The target is the antitoxin VbhA domain-containing protein from Coriobacteriia, possibly just one domain of it: MKGTPLNTLPKESVDAIVRSTERIEGAASILAMLEEKADGGRVTPSEIAAVRCVLESCAAELDGAWVEA

The starting design is a 92-residue minibinder: SDSAKLTAKIIKELGFDRAELLEALNSQLKSTKIMVDMLADLQSKEKNDPGFTPKDVKKAIKKILKVAKKQRKPDAKFLKQMRAKKKKLDAQ

In silico complex, binder last:
Amino acid sequence: MKGTPLNTLPKESVDAIVRSTERIEGAASILAMLEEKADGGRVTPSEIAAVRCVLESCAAELDGAWVEA
Amino acid sequence: SDSAKLTAKIIKELGFDRAELLEALNSQLKSTKIMVDMLADLQSKEKNDPGFTPKDVKKAIKKILKVAKKQRKPDAKFLKQMRAKKKKLDAQ
Repeated sequence: MKGTPLNTLPKESVDAIVRSTERIEGAASILAMLEEKADGGRVTPSEIAAVRCVLESCAAELDGAWVEA
Repeated sequence: SDSAKLTAKIIKELGFDRAELLEALNSQLKSTKIMVDMLADLQSKEKNDPGFTPKDVKKAIKKILKVAKKQRKPDAKFLKQMRAKKKKLDAQ
């Protein structure tokens, strides 16, 4: 019985997964800063959109990372 | 759905012993999509709802950060495994 081991996963898929995971952590750090900003001021729709766009890109990259036949 | 089909294909190709990695990937993807949806809602409210206060924004961001925090431990294990794989691939 032969499964497909992790070392046969394409390098591009592995790279995309690592990059997206790190970017998600970065996005969470930015959100923590925006939470603090909301205490003393306004968080703008553009700031919210910037974080959303990063996470949308991460989700798309993760969704496509395993499309290898 | 397309996501479910992709997950099934990956499980089939990776075999039984890799199900934990696929579960971690799918969990991360699901968490990320939830945060995207919450941010889209927050963006719309901040732009369009004059009754939505900075306190409401802070509360909404705090909820989004709870989603990220809940995923933090699985993400760390997942990232360690993927970095080990990347290191092996880079050495080839």

The site is mostly helical. The target offers a long nonpolar surface, including V14, I17, I24, L31, I48, L55 and L62, bordered by charged residues such as E22, E35, D39 and R52 and by loops that carry P45 and W66. The binder has three helices and begins with helices 2 and 3 lying along this surface.

Nothing here is measured in an experiment: all structures and effects on binding are a model's predictions. Each design is compared with the baseline, meaning the best design so far.

What happens when A76R replaces a small side chain on binder helix 3 with a long, positive one?

Prediction: Computed binding goes up. The alanine has no lasting contact with the target, whereas the arginine forms a salt bridge with target E25. That pairing may contribute, but the surroundings change too: binder Q28 and D75 gain contacts with target I17 and T21, while binder K86 and D90 lose their salt bridges. A76R joins the baseline.

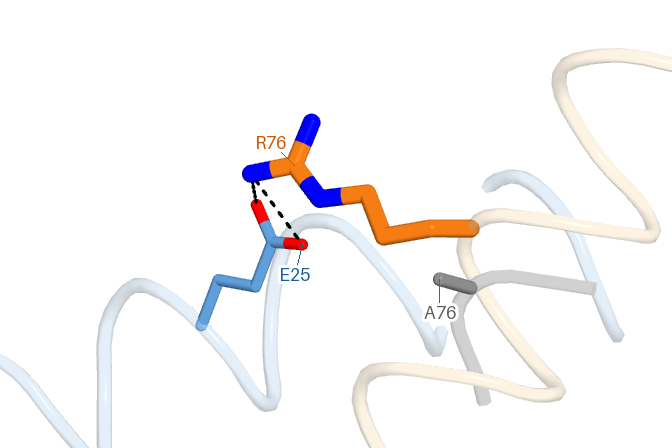
A76R beside target E25, with the old side chain gray, the new one orange and the target's residues blue. Dashes in these pictures mark polar contacts in a single prediction; the discussion ignores those that don't recur across predictions.

How does T7V, on binder helix 1, compare with this baseline?

Prediction: It ranks about the same and is not kept. Threonine only grazes target P10, and valine only grazes target K11. With so little contact, exchanging a hydroxyl for a methyl group probably has little to act on.

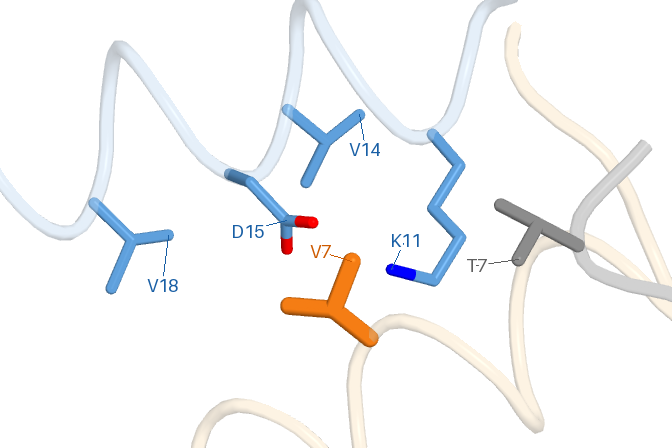
T7V near target K11, V14, D15 and V18, with the old binder laid onto the new pose.

Does reversing a charge on binder helix 2 with K47E matter?

Prediction: Computed binding holds steady, and the baseline stays. Both side chains rest against target P45, although binder D75 loses its contact with target T21. Proline is uncharged, which may explain why either sign is tolerated beside it.

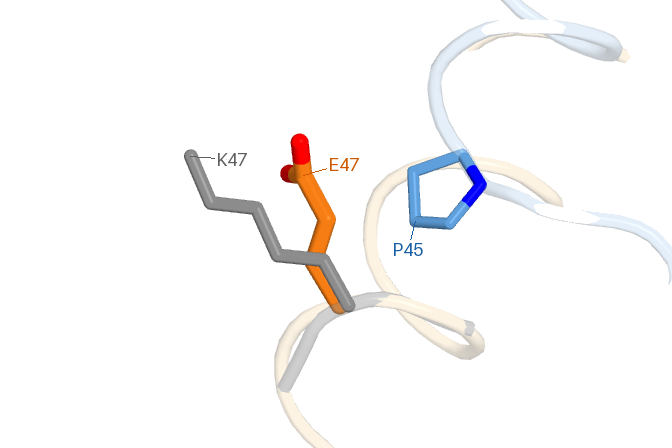
K47E beside target P45.

What follows from R76K, which exchanges one positive side chain for another on binder helix 3?

Prediction: The design ranks lower, so arginine stays. The salt bridge with target E25 dwindles to a faint touch, and binder Q28 loses target I17. Lysine is shorter and lacks arginine's broad hydrogen-bonding group, so equal charge need not give equal contacts. Whether either lost contact causes the drop is uncertain.

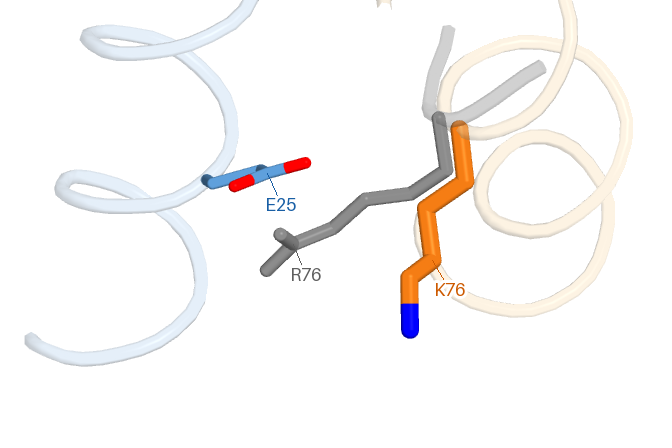
R76K beside target E25.

Where does E46M, near the end of binder helix 2, rank?

Prediction: About level with the baseline, which is unchanged. Glutamate forms a salt bridge with target R42 and touches target P45 and I48. Methionine gives up the bridge, keeps the other contacts and spreads onto target V43 and T44. The added packing may simply offset the lost charge pair.

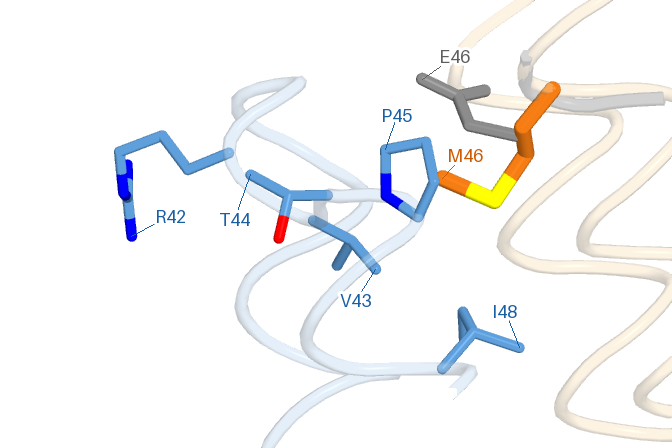
E46M among target R42, V43, T44, P45 and I48.

What does a large aromatic ring do on binder helix 1, as in I11W?

Prediction: Computed binding hardly moves, and the mutation is set aside. Isoleucine makes no consistent contact, while tryptophan reaches target V14. Elsewhere, binder D75 leaves target T21. An added nonpolar contact does not necessarily improve the whole interface.

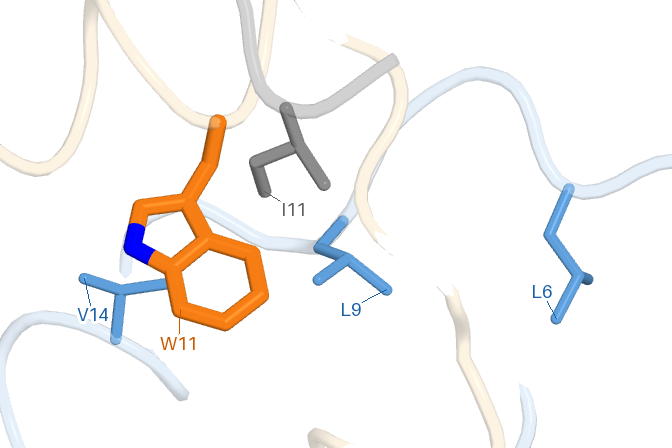
I11W near target L6, L9 and V14.

How does the design fare when Q28L makes the middle of binder helix 2 more hydrophobic?

Prediction: Computed binding goes down, and the baseline keeps Q28. Glutamine lies against target I17, S20, I24 and L62 and hydrogen-bonds to target T21. Leucine retains only I24 and L62, and the binder shifts on the target. Its side chain cannot hydrogen-bond, so a plausible reading is that glutamine's reach and polar tip help position the helix.

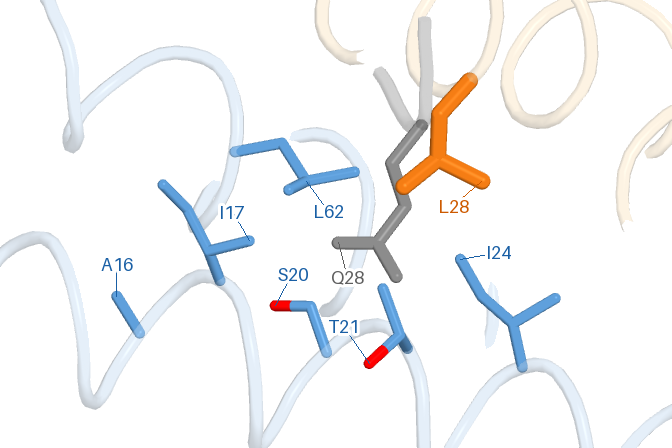
Q28L among target I17, S20, T21, I24 and L62.

What is the joint effect of L25N on binder helix 2 and K85I on helix 3?

Prediction: This design ranks higher, and both mutations enter the baseline alongside A76R. Binder L25 touches target I17, L62, A65 and W66; asparagine covers less, staying against W66, but adds a hydrogen bond to the backbone of L62. Binder K85 has no regular partner, whereas isoleucine meets the nonpolar target V14. Helix 1 also engages, with binder S3 and T7 hydrogen-bonding to the backbone of target K11 and L9. Any of these changes could help, and neither mutation can be credited alone.

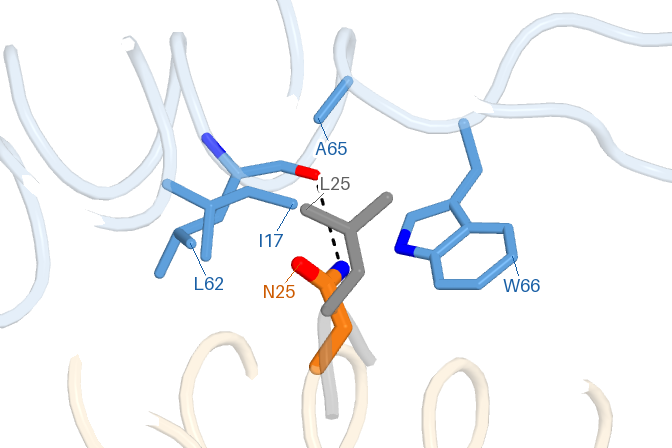
L25N among target I17, L62, A65 and W66.

Against this baseline, what does E46I do on binder helix 2?

Prediction: The ranking is essentially unchanged, so E46 stays. Glutamate now rests only on target P45, and isoleucine does likewise. Elsewhere, binder M35 gains target L55 while binder A40 loses target R52. Contact with the proline seems not to require a particular chemistry.

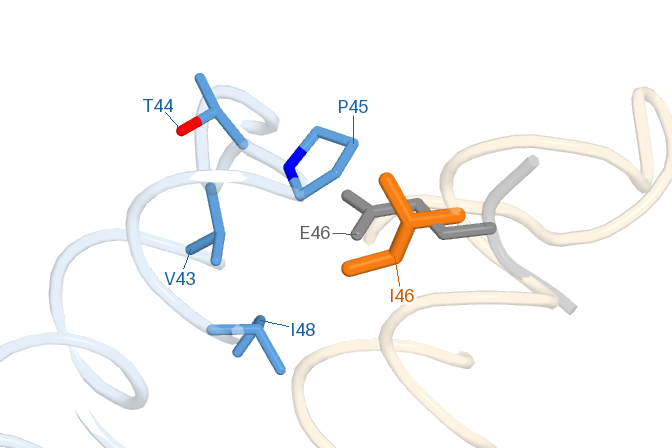
E46I near target V43, T44, P45 and I48.

Suppose A4L enlarges a side chain on binder helix 1 while L79A shrinks one on helix 3. What results?

Prediction: Computed binding stays about where it is, and neither mutation is kept. Binder position 4 extends its contact from target P10 to T8, L9 and V67 as well. Binder position 79 lets go of target V18 and E22, keeping T21, and binder Q28 loses its hydrogen bond to that threonine. Gains and losses may cancel, though each mutation could also be neutral.

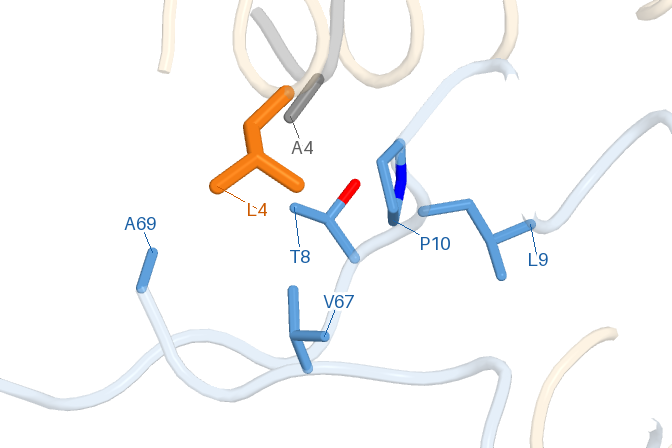
A4L near target T8, L9, P10, V67 and A69.

How do K33N and V36K, about a turn apart on binder helix 2, perform together?

Prediction: They rank on a par with the baseline and are not carried forward. Binder position 33 only brushes the target with either residue. At position 36, valine contacts target L55 and E56, while lysine keeps only E56. No salt bridge appears there, a reminder that neighbouring opposite charges do not always pair.

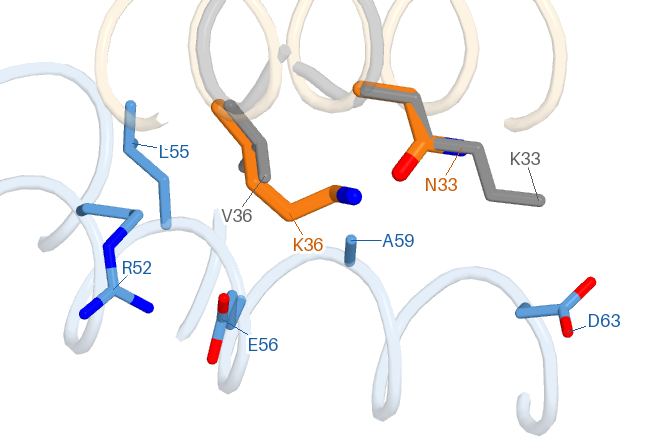
V36K and K33N near target R52, L55, E56, A59 and D63.

What if L29I is combined with E46M, both on binder helix 2?

Prediction: There is no clear change in computed binding, and the baseline stands. At binder position 29, isoleucine keeps target L62 and D63 but loses A59. Methionine again covers target V43, T44, P45 and I48, and binder K33 gains a salt bridge with target D63. Losses elsewhere, including binder L65 against target A28, may balance these additions.

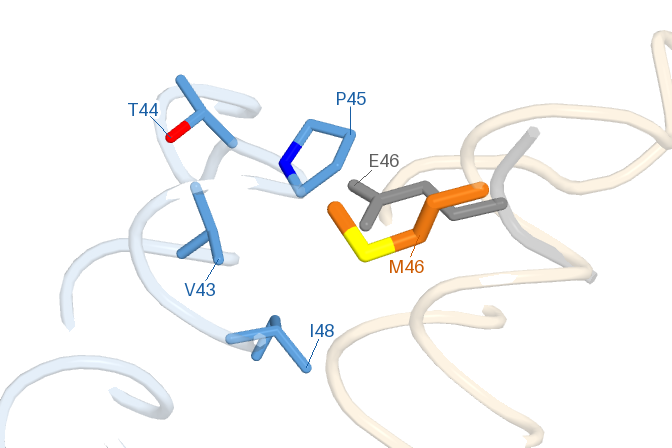
E46M beside target V43, T44, P45 and I48.

Does the extra carbon of V36I make a difference on binder helix 2?

Prediction: The design ranks much as before, so valine remains. Both side chains sit against target L55 and E56, while nearby binder T32 loses target A59. The position appears to have room for a larger branched residue but no new partner to offer it.

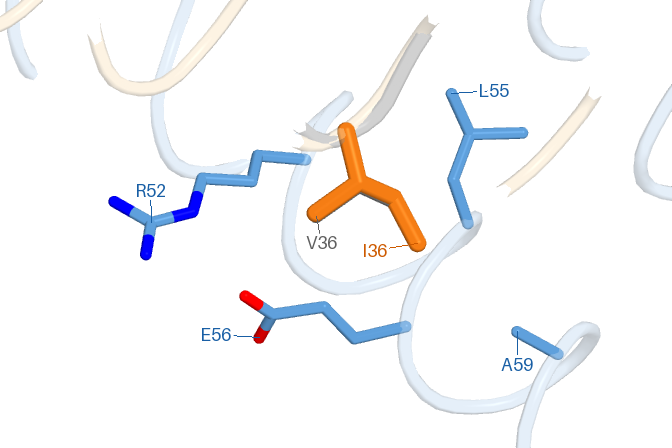
V36I near target R52, L55, E56 and A59.

What comes of pairing L42F on binder helix 2 with the charge reversal R76E on helix 3?

Prediction: Computed binding is roughly unchanged, and the baseline keeps L42 and R76. Phenylalanine contacts target I48 just as leucine does. Glutamate at binder position 76 loses the salt bridge to target E25 and finds no stable replacement.

Given the drop with R76K, this is surprising, and the contacts do not readily explain it. L42F or a new hydrogen bond from binder K58 to the backbone of target E35 might compensate, or this baseline may depend less on position 76. The bridge is evidently not required in every setting.

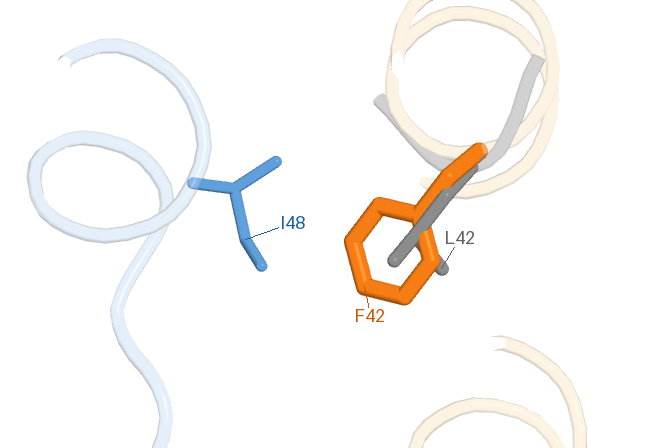
L42F beside target I48.

Where does a design with S3D on binder helix 1 and K47W on helix 2 land?

Prediction: It ranks alongside the baseline and does not replace it. Aspartate preserves serine's hydrogen bond to the backbone of target K11 and adds contact with target P10. Binder K47 has no steady partner in this baseline, whereas tryptophan lies across target V43, T44, P45 and I48. As with E46M, covering more of this loop brings no evident benefit.

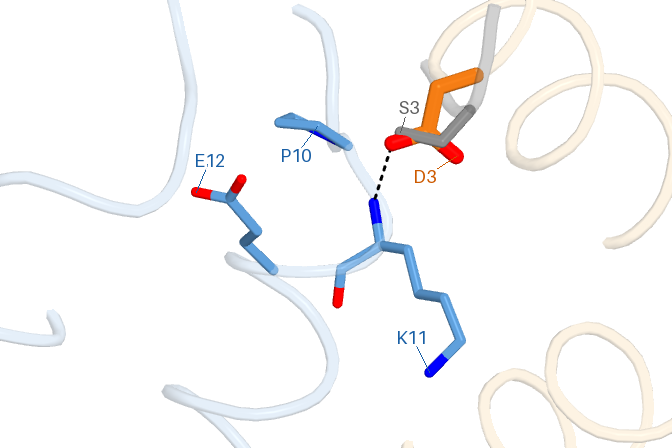
S3D near target P10, K11 and E12.

How does E46I on binder helix 2 behave together with M82H on helix 3?

Prediction: Computed binding goes down, and both mutations are dropped. Isoleucine adds target I48 to the contact with P45. Binder M82 nestles against target L9, V14 and I17, whereas histidine touches V14 and V18, and the backbone hydrogen bonds made by binder S3 and T7 disappear. Since E46I alone is neutral on this baseline, M82H is the likely cause. A rigid, more polar ring probably suits this nonpolar patch less well than flexible methionine.

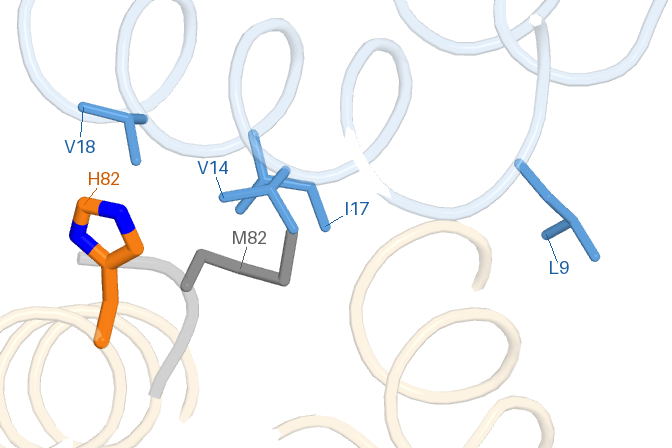
M82H among target L9, V14, I17 and V18.

What happens when E46S shortens the side chain near the end of binder helix 2?

Prediction: The rank barely changes, and the baseline holds. Glutamate rests on target P45, while serine only skims target V43, P45 and I48. Together with the methionine and isoleucine variants, this suggests that the side chain here contributes little.

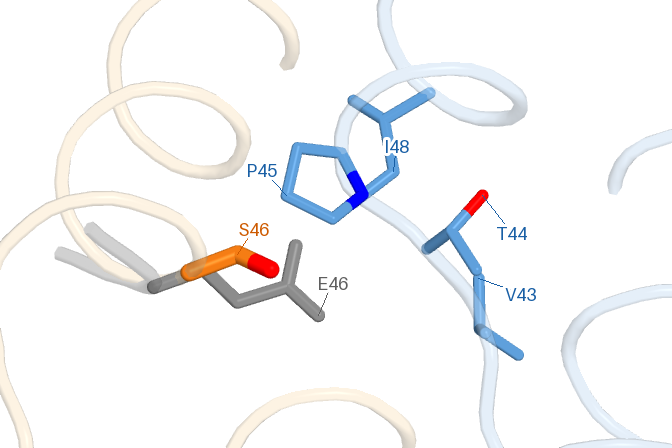
E46S near target V43, T44, P45 and I48.

Does moving a side-chain branch with I64L, on binder helix 3, alter the result?

Prediction: Computed binding remains level, so I64 stays. Leucine turns a glancing touch on target L31 into fuller packing, but binder K58 loses its salt bridge with target E35, and binder Q43 parts from target A49. The local gain may be too small to matter, or offset by these losses.

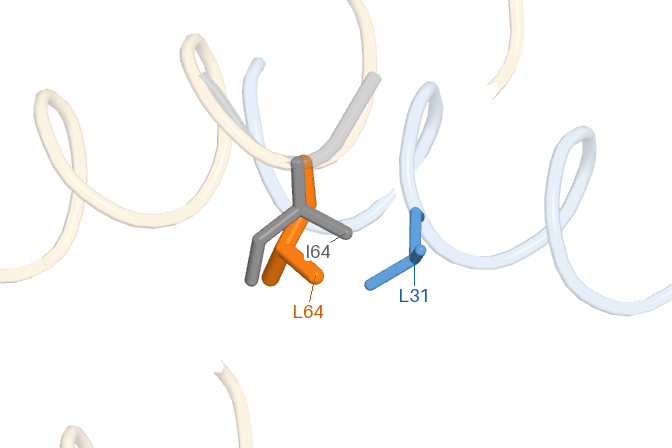
I64L beside target L31.

The best design overall carries L25N, A76R and K85I. It ranks far higher than the start, and its interface is predicted with confidence.

Its sequence is: SDSAKLTAKIIKELGFDRAELLEANNSQLKSTKIMVDMLADLQSKEKNDPGFTPKDVKKAIKKILKVAKKQRKPDRKFLKQMRAIKKKLDAQ

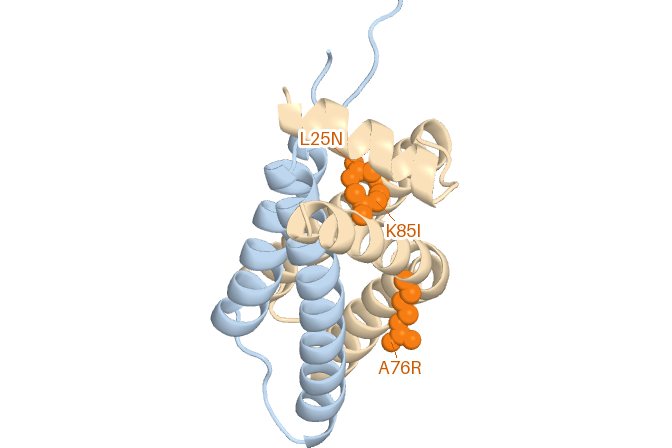
The whole final complex, with the target pale blue, the binder pale orange and the side chains that differ from the start as orange spheres.

Against this target, the predictions favor a long nonpolar face with well-placed polar groups. Binder L29, T32, V36 and L39 follow the target helix from I48 to D63, while binder I61 and L65 cover the area around target L31. Binder F78, M82 and I85 cover the patch at target V14 and I17, where flexible methionine appears preferable to histidine at position 82.

Among the binder's polar positions, the predictions favor glutamine over leucine at 28, facing target T21, and arginine over alanine or lysine at 76, facing target E25, although one double mutant loses that salt bridge without penalty. Binder N25, which bonds to the backbone of target L62, is favored as a pair with I85, in a design where helix 1 also hydrogen-bonds to the target backbone.

The changes to avoid, by these predictions, are removing the binder's polar group at 28, putting a polar ring at 82 and treating lysine as equivalent to arginine at 76. Binder positions 46 and 47 tolerate varied side chains, and extra bulk against the target's P45 loop brings no computed gain.